The target was bacterial translation initiation factor IF-3.

Target sequence: MQRRSPSFYRRRRDKQQVLQFNANERIKAPRILVIDENGVSLGELDTKKALIIAKERELDLIEVQPKANPPICKILNLGQFQYEQEKHKQKQKARQKKVDIKAIRVSFRIGEHDKKTKQMQARKFIEQGHKVKIDVVLKGREKAYIAQAKTTMEDFANSLDENIIIEQPFTKQGGRLSMIVAKKS

Starting binder: GEESEESLRQYIRFTRELLADYFYSKSQLENQLLSVEQIIRYYRERGVKVSEEAEEVIRELRRRIREQ

In silico complex, binder last:
Amino acid sequence: MQRRSPSFYRRRRDKQQVLQFNANERIKAPRILVIDENGVSLGELDTKKALIIAKERELDLIEVQPKANPPICKILNLGQFQYEQEKHKQKQKARQKKVDIKAIRVSFRIGEHDKKTKQMQARKFIEQGHKVKIDVVLKGREKAYIAQAKTTMEDFANSLDENIIIEQPFTKQGGRLSMIVAKKS
Amino acid sequence: GEESEESLRQYIRFTRELLADYFYSKSQLENQLLSVEQIIRYYRERGVKVSEEAEEVIRELRRRIREQ
């Protein structure tokens, strides 16, 4: 219970840090091979000397290969590097395909040709990663045939893909029948 | 020695993992290429044979620099 406090958030950040680098005073090795911010080798240095150089340049000393002998460190702006990685992740998220719900209206007495056309449209939406809302509007005497309309809608839905799931079950509001289906991920 | 060869191999493998996991600007890729070349030189001067994996990382860095 106490582990769901703000300390859990810091523990997650520490896990990300462990996956990346030891930095600055966290570097334990007494001697290291140092590459500066321009990619130039400064050679093997005492870690304390390397820290001074990084601090004087207003940069960070990052242990990129701790298991090497000597360990390999780089001088760089860690905050700027992390900022650029986060900025790139946000660009990739913005470019990701947006999932929509695409409505397909199917008439109660849809002919076979029109049915295949609607099925092709719905399959295209499913292949694109969208969800499909299947609508049937019953008018007049058609309202007596809700069971048959439900069967038609279910058959239509099941014909779209072998891995179709029902996200919103069959609903009826007046003469309007609908359901929402998606591809199982 | 074998320890020095393993150290270079681990650095190269680690560099490959970073390139796969993180985005780099063109200038960062150019900096990384120079860093890899400097570290390879450090070990080569100490008698370590440079692996095909190291050459593959250099080629990948050059390819990504060209594509930017």

All structures and binding outcomes were computed with a model, and none was measured.

The first design carried Y11->I, in binder helix 1, where the tyrosine lay against target Q65 and I72. Predicted binding was diminished, and the starting binder remained the reference. The model could not place the mutant reliably; the shorter, branched isoleucine may have been a poor substitute for the ring.

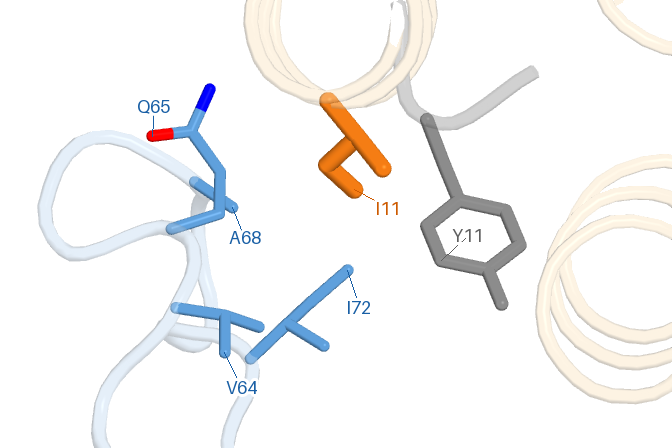
Y11->I near target V64, Q65, A68 and I72, with the old side chain gray, the new one orange and target residues blue. In every panel, a dashed line is a polar contact in that particular model; the text counts only contacts that most of the models share.

L18->M and S35->A came next. Binder L18, in helix 1, grazed target F21, and S35, in helix 2, hydrogen-bonded to target K74. With both introduced, predicted binding improved, and this became the reference. M18 settled against F21, while A35 only brushed target I35 and G39. Flexible methionine may have reached the ring better, and the serine's bond seemed expendable, though the two effects were not separated.

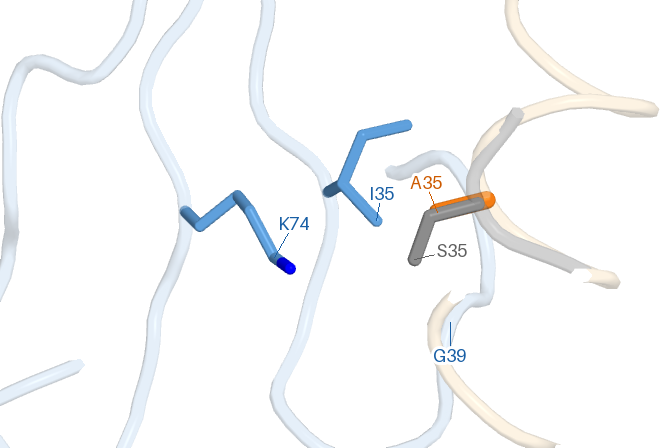
S35->A near target I35, G39 and K74.

S7->H was paired with Y43->F. Binder S7, in helix 1, touched target A68 and hydrogen-bonded to the N69 backbone; Y43, in helix 2, skimmed target A68, N69, P70 and I72. Predicted recognition was far poorer than in the reference. No dependable pose emerged. Histidine may have been too bulky beside this target loop, although the lost tyrosine hydroxyl could also have mattered.

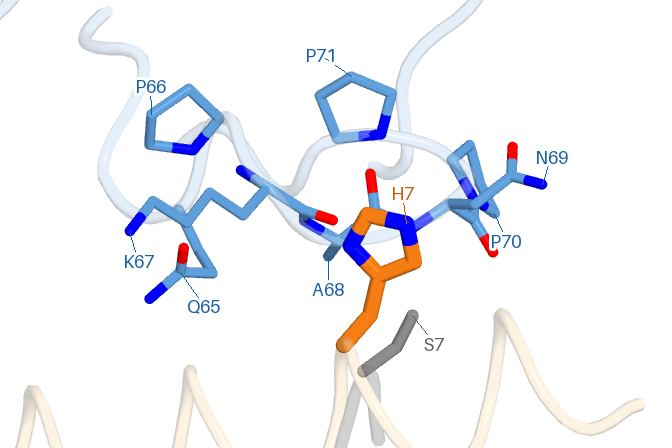
S7->H, laid onto the reference pose, beside target residues Q65 through P71.

E3->L and F14->W both altered helix 1. Binder E3 hydrogen-bonded to target N69, and F14 rested on target F21 and V64. Computed affinity turned out lower. L3 made no lasting contact, while W14 kept the phenylalanine's partners. Losing the N69 bond was a plausible cause, but so was a poorer fit of the larger ring.

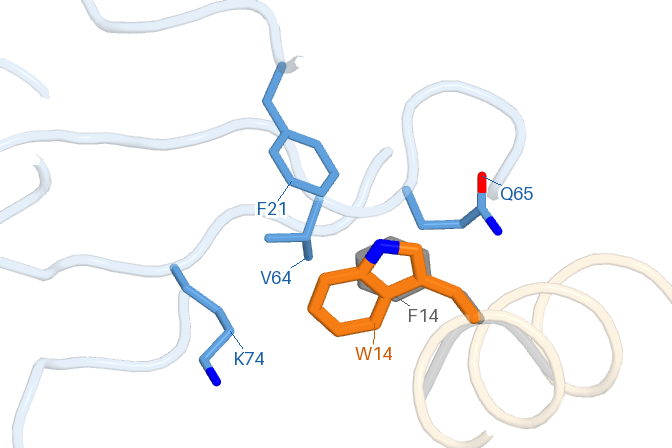
F14->W near target F21, V64, Q65 and K74.

F14->L was combined with Y42->L. Binder F14 covered target F21 and V64, and Y42, in helix 2, lay on target L33 and hydrogen-bonded to E44. This binder was expected to bind far less tightly, and its placement was uncertain. Leucine could not supply the bond to E44, though either mutation might have been responsible.

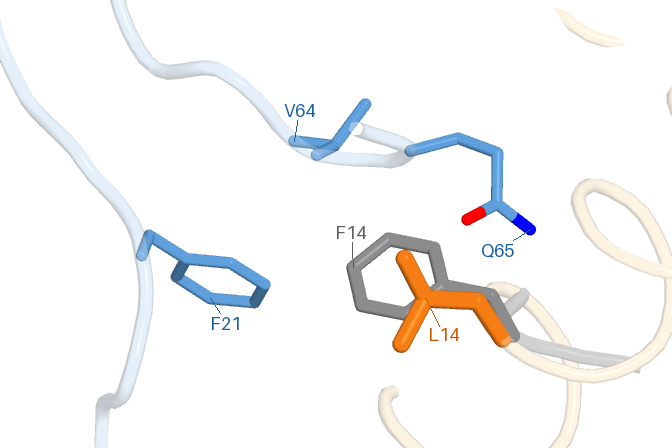
F14->L near target F21, V64 and Q65.

Q38->I changed a helix 2 residue that leaned on target S41. Modelled binding was greatly diminished. With no trustworthy pose, the reason could only be inferred: a rigid, branched, nonpolar side chain probably suited the serine's surroundings less than a flexible amide did.

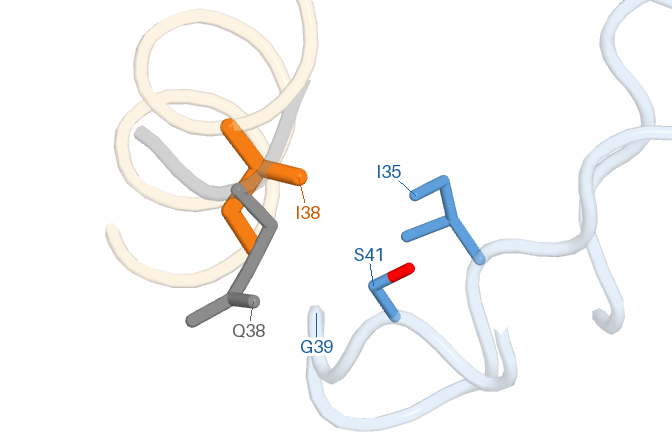
Q38->I near target I35, G39 and S41.

S7->N was tested with F23->N. Binder S7 sat against target A68 and N69. F23, in the loop after helix 1, touched target H88 and bonded through its backbone to Q85. Predicted binding declined sharply, and the model found no convincing arrangement. Both replacements of S7 had now fared badly, suggesting a need for a small residue, but neither was tested alone, and this design also lost an aromatic ring.

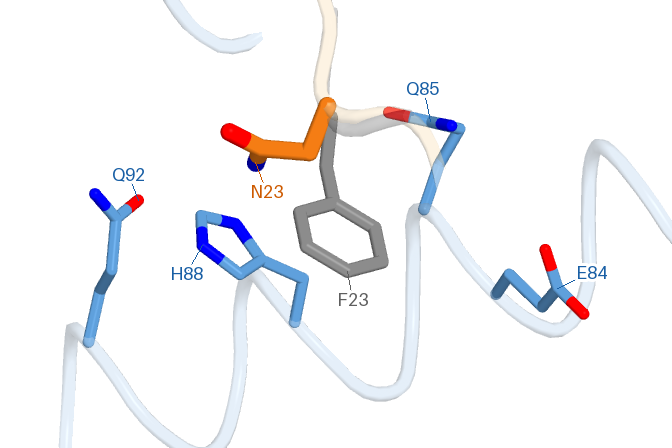
F23->N, laid onto the reference pose, near target E84, Q85, H88 and Q92.

L34->N replaced a helix 2 leucine that contacted target G39 and V40. Predicted recognition was about equal to that of the reference, which was retained. N34 stayed against G39 and hydrogen-bonded to the backbone of target N38 and G39, while binder Q10 lost contact with target K67. Polar bonds to the loop apparently offset the lost packing.

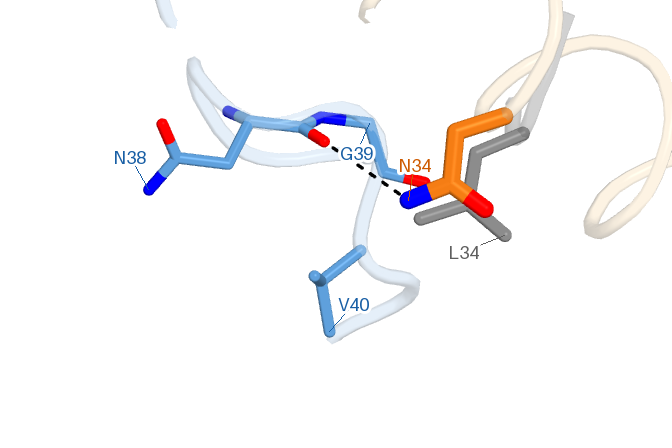
L34->N near target N38, G39 and V40.

Y22->G removed a binder loop side chain that touched target L19, F81 and Q85 and hydrogen-bonded to the L19 backbone. Computed affinity was higher, making this the new reference. The pose shifted, leaving G22 in faint contact with target H88 and Q92. Binder F23 traded target Q85 and H88 for K89, and binder Y24 gained contact with F81 and a hydrogen bond to Q85. Glycine's flexibility may have let Y24 take over the vacated aromatic role.

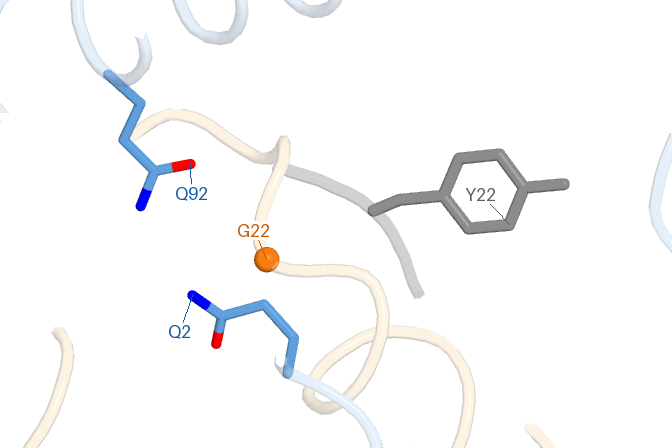
Y22->G, with the old binder laid onto the new pose, shown with target Q2 and Q92.

Y43->D was joined by E53->S. Binder Y43 lightly touched target N69, P70 and I72, while E53, in helix 3, had no stable target contact. The mutant was predicted to bind much less tightly and could not be positioned with confidence. A charge beside nonpolar P70 and I72 may have been costly, or either mutation may have unsettled the binder's fold.

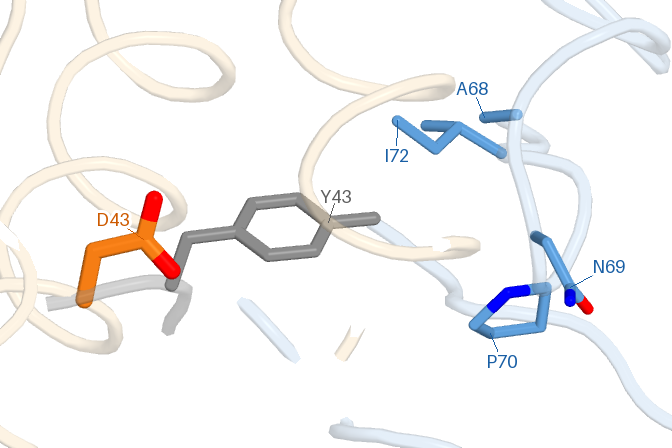
Y43->D, laid onto the reference pose, near target A68, N69, P70 and I72.

F23->Y and Y24->F moved a hydroxyl between neighbors in the binder loop. F23 touched target K89; Y24 lay against target F81 and Q85, hydrogen-bonding to Q85 and, through its backbone, to H88. Predicted binding was roughly preserved, and the reference stood. Y23 kept K89, and F24 lost the Q85 bond but added contact with target L19. The rings seemed to matter more than the hydroxyl.

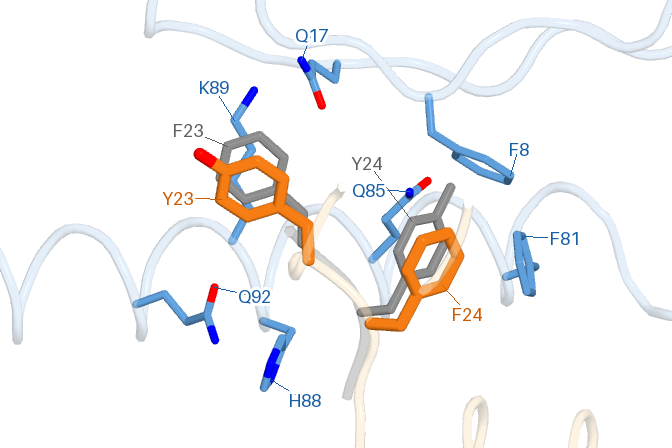
F23->Y and Y24->F near target F81, Q85, H88 and K89.

Y11->F removed the hydroxyl from the helix 1 tyrosine resting on target I72. Modelled binding declined steeply. F11 touched target Q65 and I72, and binder Y24 lost target F81, but these contacts did not explain so large a drop. Together with the isoleucine result, it suggested a need for tyrosine itself, although no hydrogen bond from it to the target was seen.

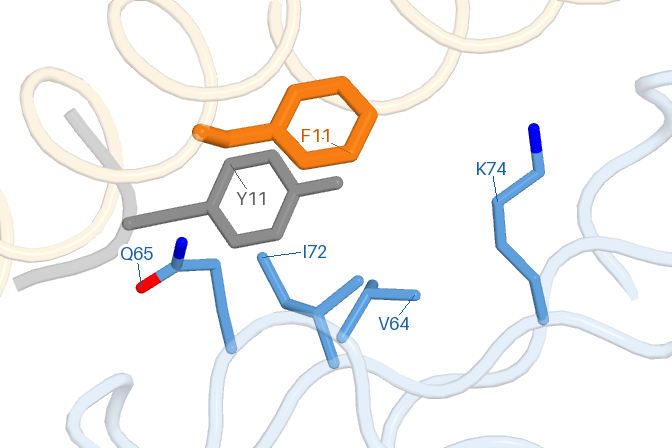
Y11->F near target V64, Q65, I72 and K74.

Q10->L and F14->T were made together in helix 1. Binder Q10 contacted target Q65 and K67, with a backbone hydrogen bond to Q65, and F14 lay on target F21 and V64. Predicted recognition improved over the reference, and both mutations were carried forward. L10 kept the glutamine's contacts, T14 exchanged ring packing for a hydrogen bond to Q65, and binder Y24 lost its bond to target Q85. The new polar bond or leucine's nonpolar surface could have supplied the gain.

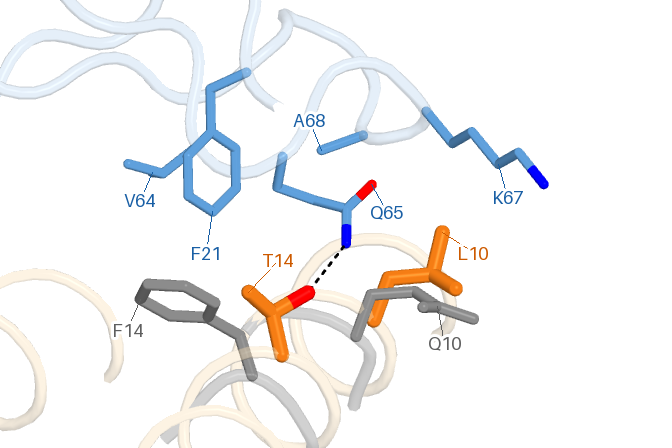
Q10->L and F14->T near target F21, V64, Q65, K67 and A68.

T14->L was paired with L34->Q. Binder T14 hydrogen-bonded to target Q65, and L34 touched target G39. Computed affinity turned out far lower, with no reliable pose. Position 34 had tolerated an amide before, whereas leucine at 14 had now appeared in two poor designs. That pointed toward position 14 and its lost bond, without excluding the longer glutamine.

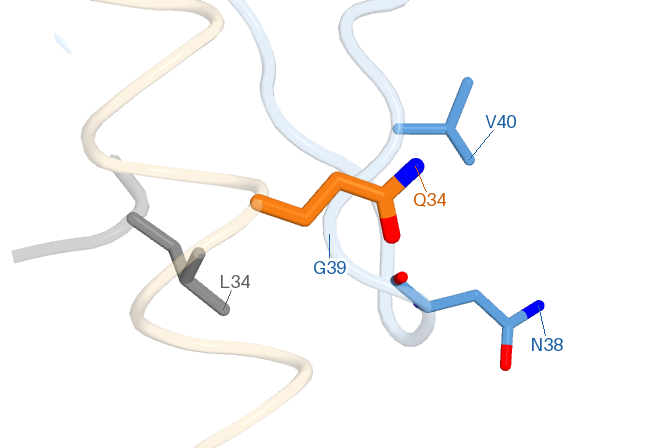
L34->Q near target N38, G39 and V40.

G22->Y restored the loop tyrosine, alongside N31->K in helix 2. Binder G22 hardly reached target Q85, and N31 hydrogen-bonded to the target E37 backbone. This binder was expected to bind more tightly and became the reference. Y22 lay against target Q17, V18, F81 and Q85, bonding to the backbone of the first two, and K31 touched target N38. Binder F23 regained its backbone bond to Q85, A35 formed one with target G39, and Y24 lost F81 and H88. Since removing Y22 had also helped, its value probably depended on context, or the gain came from lysine, perhaps through attraction to acidic E37.

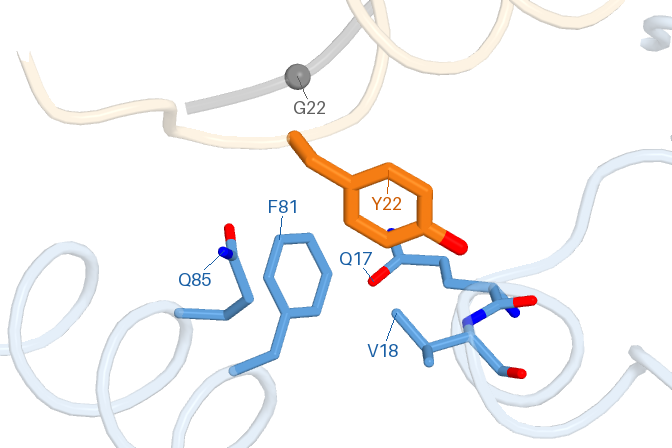
G22->Y near target Q17, V18, F81 and Q85.

S25->T was tested with Y43->F. Binder S25, in the loop, had no persistent target contact, and Y43 skimmed target A68, N69, P70 and I72. Predicted binding held about steady, so neither mutation was kept. T25 grazed target E84 and F43 rested on I72, while binder A35 and Q38 lost their bonds to the backbone of target G39 and S41. This tolerance of F43 made S7->H the likelier cause of that earlier pair's decline.

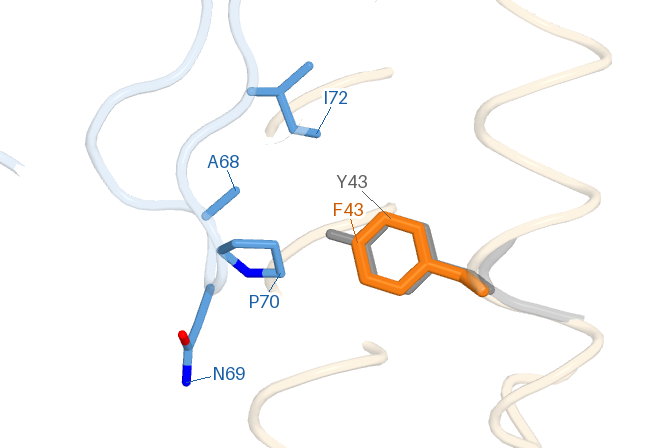
Y43->F near target A68, N69, P70 and I72.

A20->M was combined with Q32->R. Binder A20, in helix 1, made no regular target contact, and Q32, in helix 2, hydrogen-bonded to target K74. Modelled recognition was far poorer than in the reference. M20 still found no steady partner, but R32 placed a positive charge near K74, making repulsion the likely cause. Binder Y22 also lost target V18, and A35 its bond to target G39.

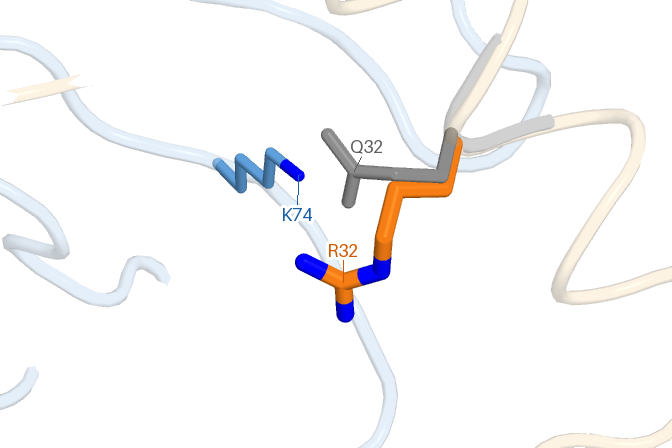
Q32->R near target K74.

The best design combined Q10->L, F14->T, L18->M, N31->K and S35->A, with Y22 restored. It had a confidently modelled interface and was predicted to bind far better than the starting binder.

Final binder: GEESEESLRLYIRTTREMLADYFYSKSQLEKQLLAVEQIIRYYRERGVKVSEEAEEVIRELRRRIREQ

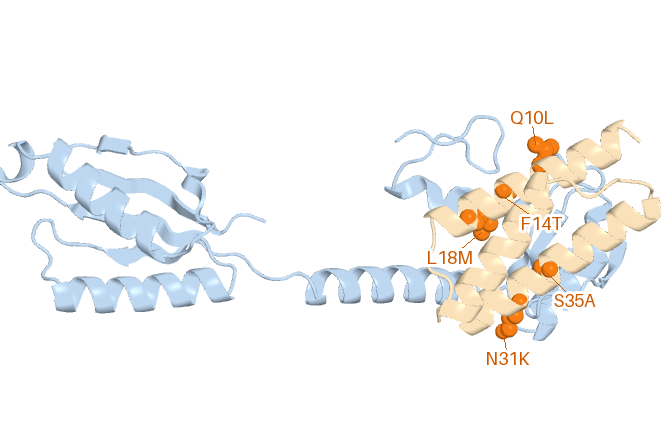
The whole final complex, with the target pale blue, the binder pale orange and side chains differing from the start as orange spheres.

In helix 1, the predictions favored a hydrogen-bonding E3 and a small S7 at target N69, tyrosine at 11 against target I72, L10 with polar T14 at target Q65, and methionine at 18 on target F21. In the loop, they favored an aromatic ring at 22 or 24 against target F81 and Q85, and another at 23. In helix 2, they favored neutral Q32 facing target K74, small A35 beside target G39, polar Q38 at target S41, and Y42 spanning target L33 and E44. Binder I39, never mutated, covered the nonpolar patch of target L33, I35 and I72. K31 accompanied a gain, while position 34 accepted leucine or asparagine and 43 either tyrosine or phenylalanine.

The clearest things to avoid were isoleucine or phenylalanine at 11 and isoleucine at 38. Paired mutations also argued, less firmly, against larger residues at 7, leucine at 14 or 42, asparagine at 23, aspartate at 43 and a positive charge facing target K74.